# Side-chain substitutions in a minibinder against an arabinanase domain-containing protein

The target was the extracellular endo-alpha-(1->5)-L-arabinanase C-terminal domain-containing protein from Niabella.

Target sequence: MKTFTHFFMTAVLFTTLALAGSCRKDKESAAPPSPVLGTWKGSVTGKGDPIPIRFDILDNGTVIAQAQSAQFSGTWKLTANDFEAGFVVESIKATAKGTLSEGKNKITGTWLENNNGKITEQQLTLSKN

Starting binder sequence: MSEEERRDFLSFGPGNLLFQYVSQRRILRRAAERGELKPEDIEIVREYFRAAGYFSEAVDRVLDRLRREPSPEVVDELYAAMLKQ

Predicted structure:
């Protein structure tokens, strides 16, 4: 029953988006494209130098992050103007949370990392061309 | 390591664990794969881990092994040990 509860909560959100269309799940999004889709560039800033970062936000719910030559992927969502992206690499859970500007071209907020309960928080800024 | 790789490795500050794990580990793995991870590079990494607060007896032992037998697998062990702190 716990698995059904988690699936139901996830499925309600996902099912609403999927079932609004036809039988073809991959092509049948009924919603207009999210304003966050596309390439975003910015930085994560803490105690050291700002780390340049790029987000490629995709319409399949995936976000691809790049820092220098390294790349990692996660998932994203937008609720009104509240942007959130989650990444998991080994024991590290990272969450990018920010507010989308009225012009739909800036996201500002936080980059939070949790590693086995050890939490750090840094400033996140992103801009869209 | 090249000068560019060394600069990139050292560019991350404390609390950037995801970027350290993804970027620093990749830099060291590639240098090891190419046979270009030198003993002096290992001492730079050791000094970084000390300064960043990631140093432990476990990390130190893996660094000693990496110095003797540089390989991508031992780099992975190094970063696994880092994350357990």
């Amino acid at each position: 029953m716990k698995t059904f509860t988690h699936f139901f909560m996830t499925a309600v959100l996902f099912t609403t988006l999927a079932l609004a269309g036809s039988c073809r799940k991959d092509k049948e999004s009924a919603a207009p494209p999210s304003p966050v889709l596309g390439t975003w560039k910015g930085s994560v800033t803490g105690k050291g130098d700002p780390i340049p970062i790029r987000f490629d936000i995709l319409d399949n719910g995936t976000v691809i992050a790049q820092a220098q030559s390294a790349q990692f992927s996660g998932t994203w969502k937008l609720t009104a103007n509240d942007f959130e992206a989650g990444f998991v690499v080994e024991s590290i859970k990272a969450t990018a949370k920010g507010t989308l500007s009225e012009g739909k071209n800036k996201i500002t907020g936080t980059w939070l990392e949790n590693n086995n309960g050890k939490i750090t928080e840094q400033q996140l800024t992103l801009s869209k061309n | 390591m090249s000068e560019e790789e060394r600069r990139d490795f050292l560019s991350f500050g404390p609390g950037n664990l995801l970027f350290q794990y993804v970027s620093q580990r990749r830099i060291l793995r590639r240098a090891a794969e190419r046979g270009e991870l030198k003993p002096e590079d290992i001492e730079i990494v050791r000094e970084y881990f000390r300064a960043a607060g990631y140093f432990s007896e476990a990390v130190d032992r893996v660094l000693d092994r990496l110095r003797r037998e540089p390989s991508p697998e031992v780099v992975d062990e190094l970063y696994a040990a880092m994350l357990k702190q």

All structures and binding outcomes here were predicted by computation, and none was tested by experiment.

1. The Gly15Leu substitution was predicted to destabilize binding relative to the starting design, the initial template. Gly15, in a binder loop, had hydrogen-bonded through its backbone to target Thr120 and Gln122. Leucine reached target Lys47 and kept the Gln122 bond but lost the one to Thr120. The bulkier, less flexible residue may have hindered the loop from settling against the target, and glycine was retained.

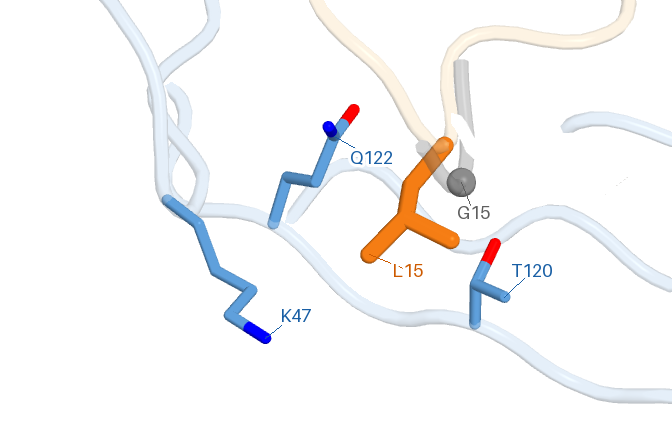
Gly15Leu beside target Lys47, Thr120 and Gln122, with the old side chain in gray, the new one in orange and target residues in blue. Throughout, dashed lines are the polar contacts of just the one model drawn; the text counts only contacts that most of the models share.

2. For Phe19Gln, the computed binding verdict was strongly unfavorable. From the binder's second helix, Phe19 had rested against a hydrophobic patch formed by target Val44, Ile51, Ile53, Ala67, Phe72 and Trp111. The glutamine mutant could not be placed reliably on the target. An amide gives up its bonds to water when buried, and these nonpolar side chains probably offered little in return. The template was unchanged.

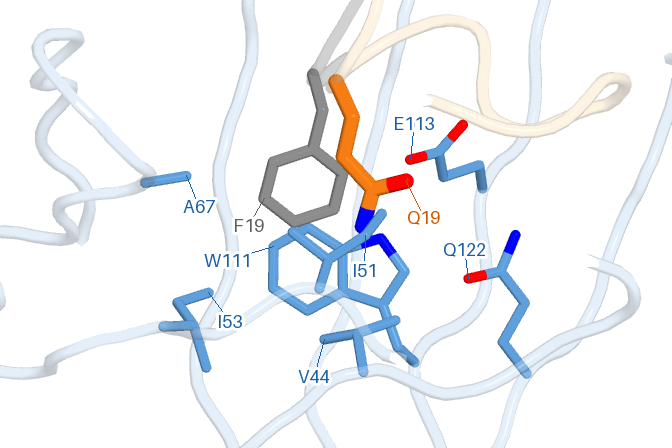
Phe19Gln overlaid on the template's pose, with target Val44, Ile51, Ile53, Ala67, Trp111, Glu113 and Gln122.

3. Applied to the binder loop, Pro14Thr was predicted to be roughly neutral for binding. Proline had only grazed target Gln122, and threonine did the same. Neither the rigid ring nor the new hydroxyl appeared to offer an advantage at this peripheral site, and the substitution was not carried forward.

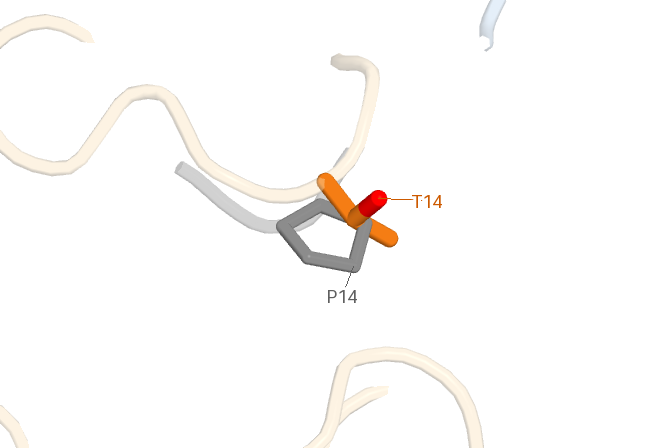
Pro14Thr, with no target residue near enough to be drawn.

4. Introduced into the second helix, Leu18Asn severely compromised the predicted affinity. Leucine had nestled against target Phe72, Val89 and Ile92 while its backbone hydrogen-bonded to target Glu113. With asparagine, no dependable model of the complex emerged. Because the two side chains are similar in size, the likely problem was polarity in a hydrophobic site. Leucine stayed.

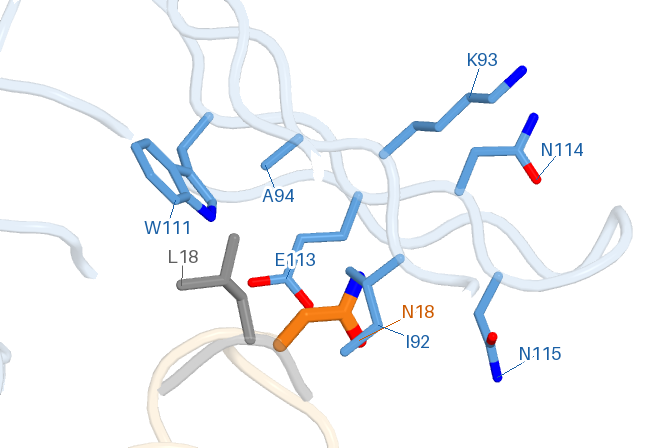
Leu18Asn superimposed on the template's pose, with target residues including Ile92, Ala94, Trp111, Glu113 and Asn115.

5. Against the template, the Ser23Trp mutant lost on predicted affinity. The small serine in the second helix had hydrogen-bonded to the backbone of target Ala67. Tryptophan instead lay against target Ala67 and Gln68 and bonded to the latter, while binder Ser11 lost its hydrogen bond to Gln68 and binder Phe12 lost its packing there. The large ring seemed to make its contacts at its neighbors' expense, and it was not adopted.

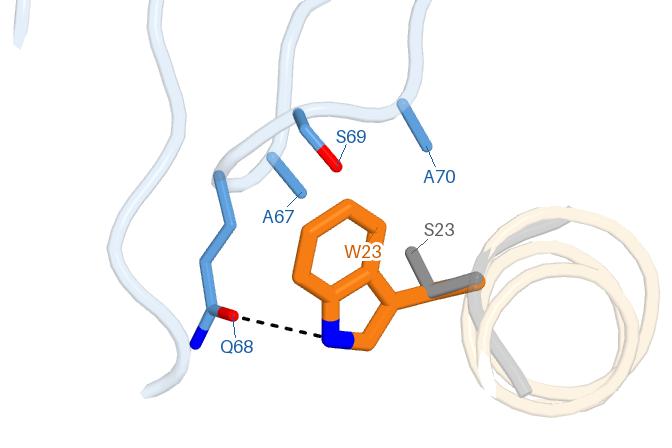
Ser23Trp with target Ala67, Gln68, Ser69 and Ala70.

6. The Phe19Met substitution was computed to stabilize binding, and this mutant became the template. Methionine kept the contacts with target Val44, Ala67, Phe72 and Trp111 but gave up Ile51 and Ile53. Binder Leu18 gained target Phe87, whereas binder Gly15 lost its backbone bonds and binder Asn16 lost its packing against target Ile51. These exchanges did not by themselves explain the gain. One reading was that a flexible side chain let the helix seat better, provided that, unlike glutamine, it was hydrophobic.

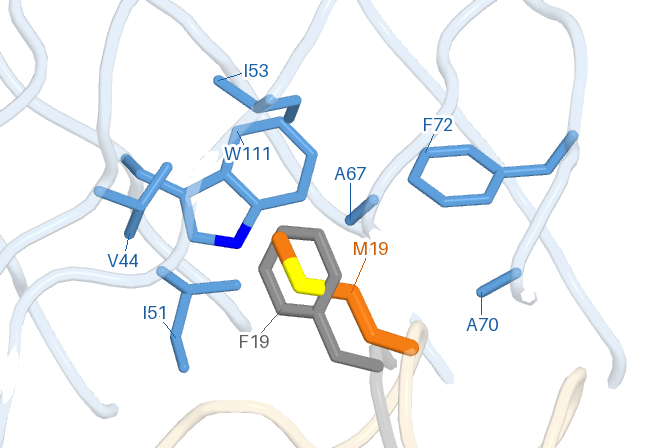
Phe19Met among target Val44, Ile51, Ile53, Ala67, Ala70, Phe72 and Trp111.

7. For Leu17Ala, the predicted effect on binding was unfavorable. At the start of the second helix, alanine preserved leucine's contacts with target Ile92 and Asn115 and its backbone bond to target Glu113. However, binder Tyr21 came away from Ile92, and binder Leu83 lost its backbone bond to Asn115. Renewed contacts from binder Gly15 to target Thr120, and from binder Asn16 and Met19 to target Ile51, did not compensate. Leucine probably buried more surface and supported its neighbors, and it was kept.

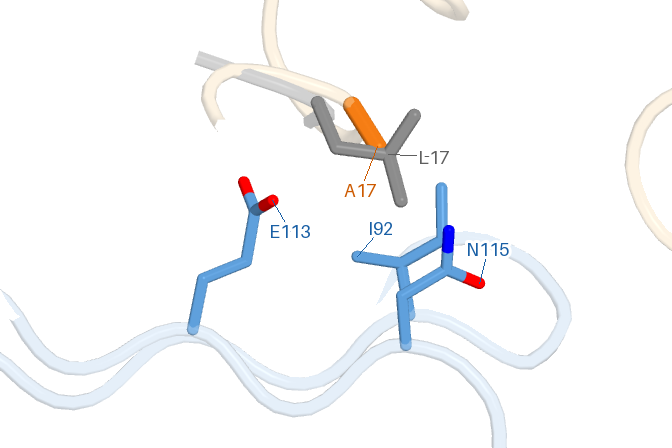
Leu17Ala with target Ile92, Glu113 and Asn115.

8. Applied to the binder's first helix, Asp8Glu was predicted to benefit binding. Aspartate had only brushed target Gln68 and Ser69. Glutamate packed against both and hydrogen-bonded to the backbone and side chain of Ser69. Binder Pro14 also gained a backbone bond to target Gln122, and binder Met19 reached target Ile51. Since the charge was unchanged, the extra methylene probably supplied the reach needed to engage this target loop. The mutant became the template.

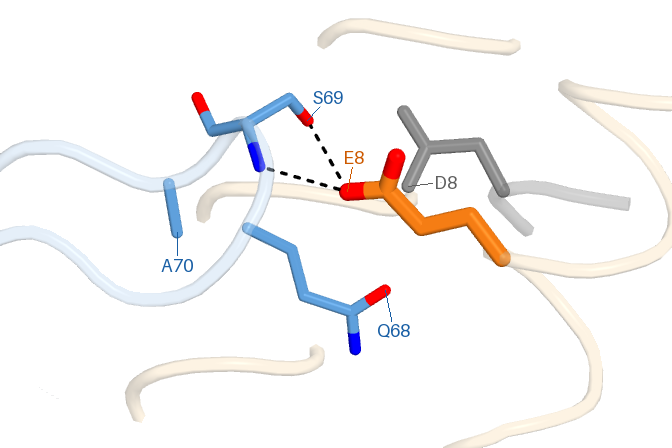
Asp8Glu with target Gln68, Ser69 and Ala70.

9. Introduced at the same position, Glu8Lys sharply reduced the modelled affinity. Lysine lost glutamate's bonds to target Ser69 and merely skimmed target Gln68. Binder Ser11, Pro14 and Leu18 lost contacts with target Gln68, Gln122 and Phe87, respectively, although binder Phe12 and Gly15 recovered earlier ones. Length alone was evidently insufficient: lysine's positive amine cannot accept hydrogen bonds as a carboxylate does. Glutamate remained.

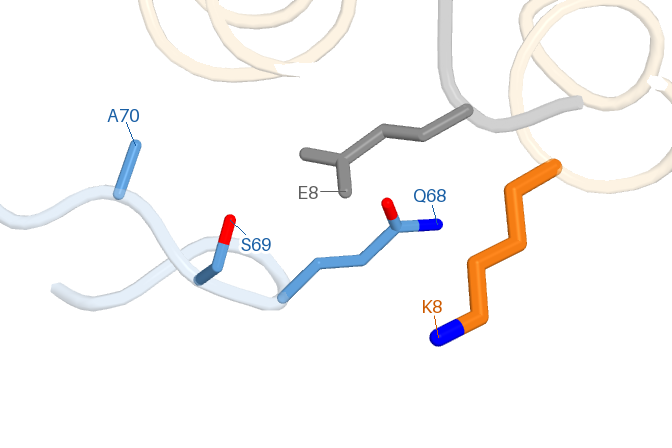
Glu8Lys beside target Gln68, Ser69 and Ala70.

10. Compared with the template, the Leu83Met mutant fell behind on predicted affinity. From the binder's fifth helix, Leu83 had leaned on target Glu90 and Ile92 and made backbone hydrogen bonds to target Asn115 and Asn116. Methionine held only Ile92 and Asn115. Leucine's branched shape may have positioned the end of the helix better than an unbranched chain could, and the substitution was dropped.

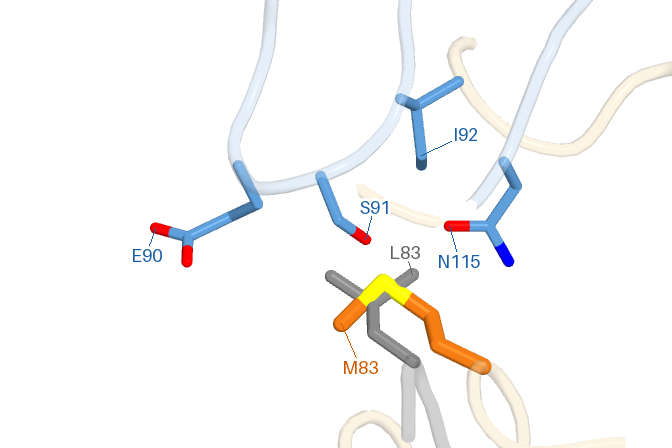
Leu83Met with target Glu90, Ser91, Ile92 and Asn115.

11. The Glu8Leu substitution was modelled as destabilizing for binding. Where glutamate had engaged target Gln68 and Ser69, leucine found no lasting contact, and the backbone bond from binder Pro14 to target Gln122 also disappeared. Together with the aspartate and lysine results, this suggested that the site favored a hydrogen-bond acceptor on a sufficiently long side chain. The template kept Glu8.

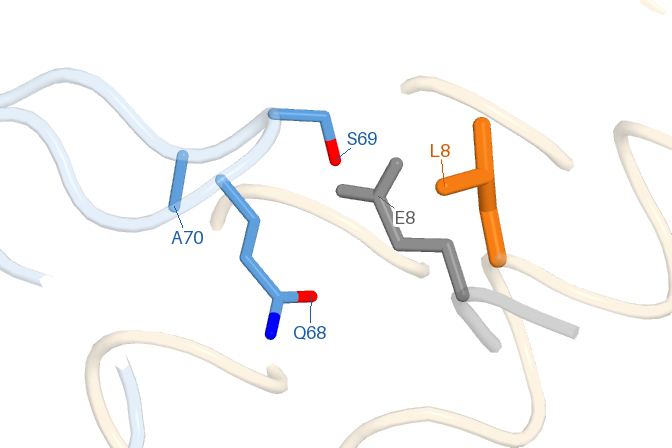
Glu8Leu near target Gln68, Ser69 and Ala70.

12. For Tyr79Leu, the computed binding verdict was favorable, and the mutant became the template. Neither residue at this fifth-helix position touched the target consistently, and the only contact change was the loss of a hydrogen bond from binder Arg26 to the backbone of target Ser69. The contacts therefore did not explain the improvement, though altered packing within the binder was one possibility.

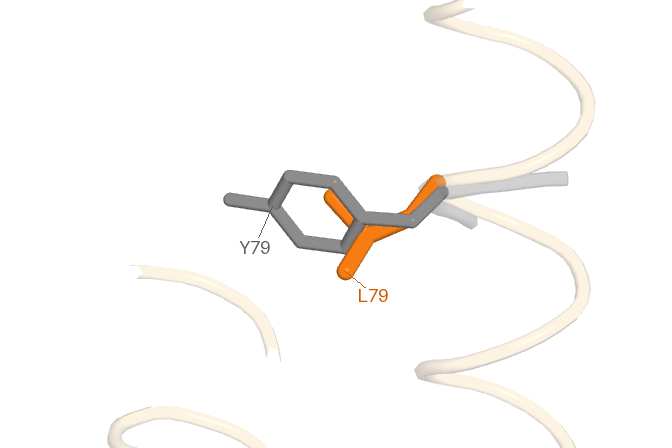
Tyr79Leu, with no target residue close enough to appear.

13. Applied to the loop after the first helix, Phe12Asp was predicted to be highly detrimental to binding. In this template, phenylalanine had touched target Gln68 only lightly, and aspartate made no persistent contact. Binder Glu8, Pro14 and Leu18 lost interactions with target Gln68, Gln122 and Phe87, respectively, while new hydrogen bonds formed at binder Gly15, Asn16 and Ser23. So faint a direct contact could hardly explain the large penalty. The ring may have organized the loop, or the added charge may have repelled binder Glu8. Phenylalanine was retained.

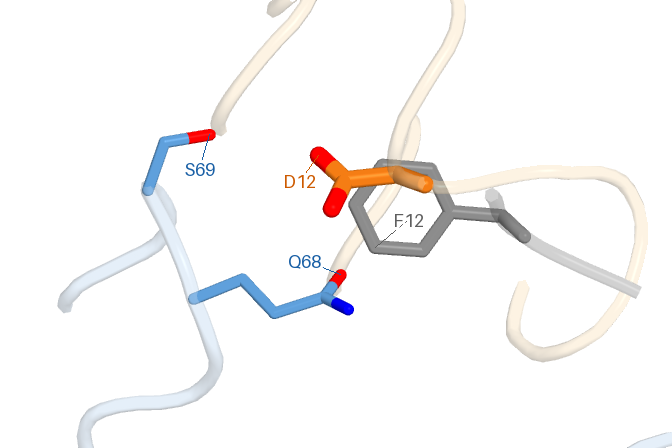
Phe12Asp with target Gln68 and Ser69.

14. Introduced into the second helix, Leu18Pro greatly weakened the expected affinity. Leucine's packing against target Phe72, Phe87, Val89 and Ile92 vanished, and proline touched target Glu113 without the former backbone bond. Binder Glu8, Asn16 and Met19 also lost contacts with target Ser69, Gln122 and Val44, respectively. Proline has no backbone NH to donate, which probably broke the Glu113 bond and helped unseat the helix. The mutant was set aside.

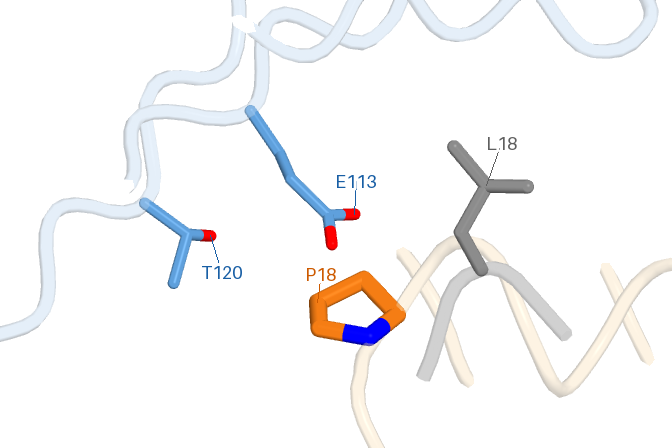
Leu18Pro, with the template binder laid onto the mutant's pose beside target Glu113 and Thr120.

15. Against the template, the Val22Gly mutant lost on computed affinity. Farther along the second helix, valine had covered target Ala70 and Val89, whereas glycine scarcely reached target Ala70 and Phe72. Binder Leu18 picked up target Trp111, but binder Met19 and Glu8 lost their packing against target Phe72 and Ser69, respectively. Removing the side chain likely left a gap and loosened the helix. Valine stayed.

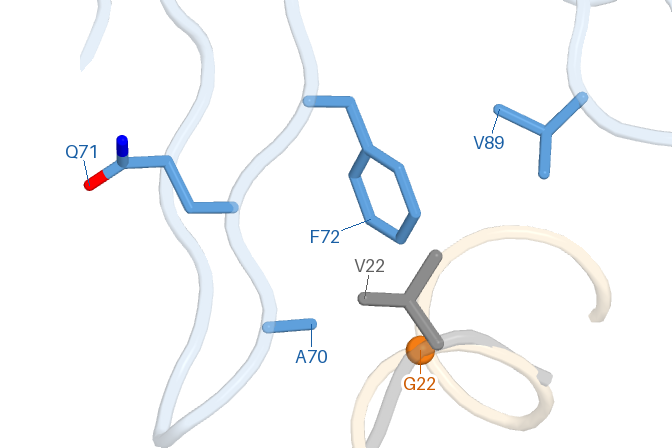
Val22Gly with target Ala70, Gln71, Phe72 and Val89.

16. The Leu18Val substitution was predicted to be about neutral for binding. Valine kept target Phe72, Val89 and Ile92 and the backbone bond to target Glu113, and it traded target Phe87 for Trp111. Binder Val22 lost its contact with Val89. Unlike asparagine and proline, valine offered both a nonpolar side chain and a backbone NH, which probably explained why it was tolerated. The template was unchanged.

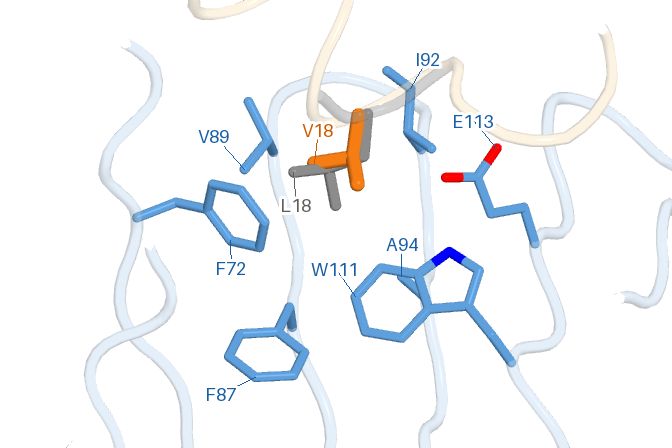
Leu18Val among target Phe72, Phe87, Val89, Ile92, Ala94, Trp111 and Glu113.

The best design overall was mutant 12, which carried Asp8Glu, Phe19Met and Tyr79Leu. It was predicted to bind far better than the starting design, and its interface was modelled with confidence.

Final binder sequence: MSEEERREFLSFGPGNLLMQYVSQRRILRRAAERGELKPEDIEIVREYFRAAGYFSEAVDRVLDRLRREPSPEVVDELLAAMLKQ

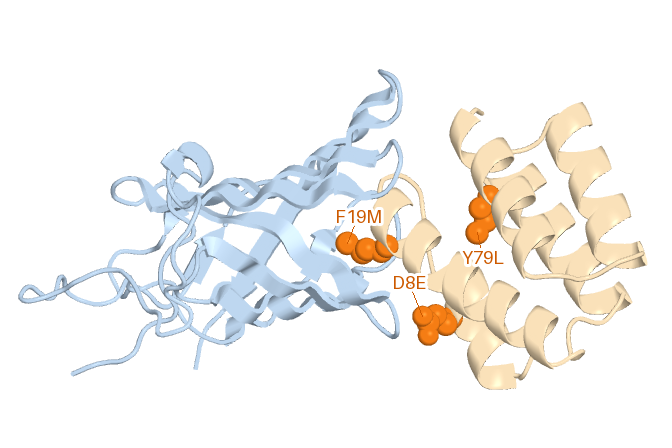
The whole final complex, with the target in pale blue, the binder in pale orange and the substituted side chains Glu8, Met19 and Leu79 as orange spheres.

For this target, the predictions favored a hydrophobic face on the binder's second helix, laid across the target's strands. At binder position 19, methionine suited the patch around target Val44, Phe72 and Trp111 better than phenylalanine did. Position 18 called for leucine or valine against target Phe72, Val89 and Ile92, with its backbone free to bond to target Glu113. Binder Leu17 and Val22 flanked this core and outperformed smaller residues, while binder Tyr21, which was never varied, covered target Val89, Glu90 and Ile92.

At the edges, the predictions favored glutamate at binder position 8 to reach target Gln68 and Ser69, and leucine at position 83 beside target Glu90 and Ile92. They also preferred binder Phe12 and Leu79, despite little or no direct contact. They argued against polar amides at binder positions 18 and 19, proline at 18, aspartate at 12, lysine or leucine at 8, and bulky replacements for Gly15 and Ser23.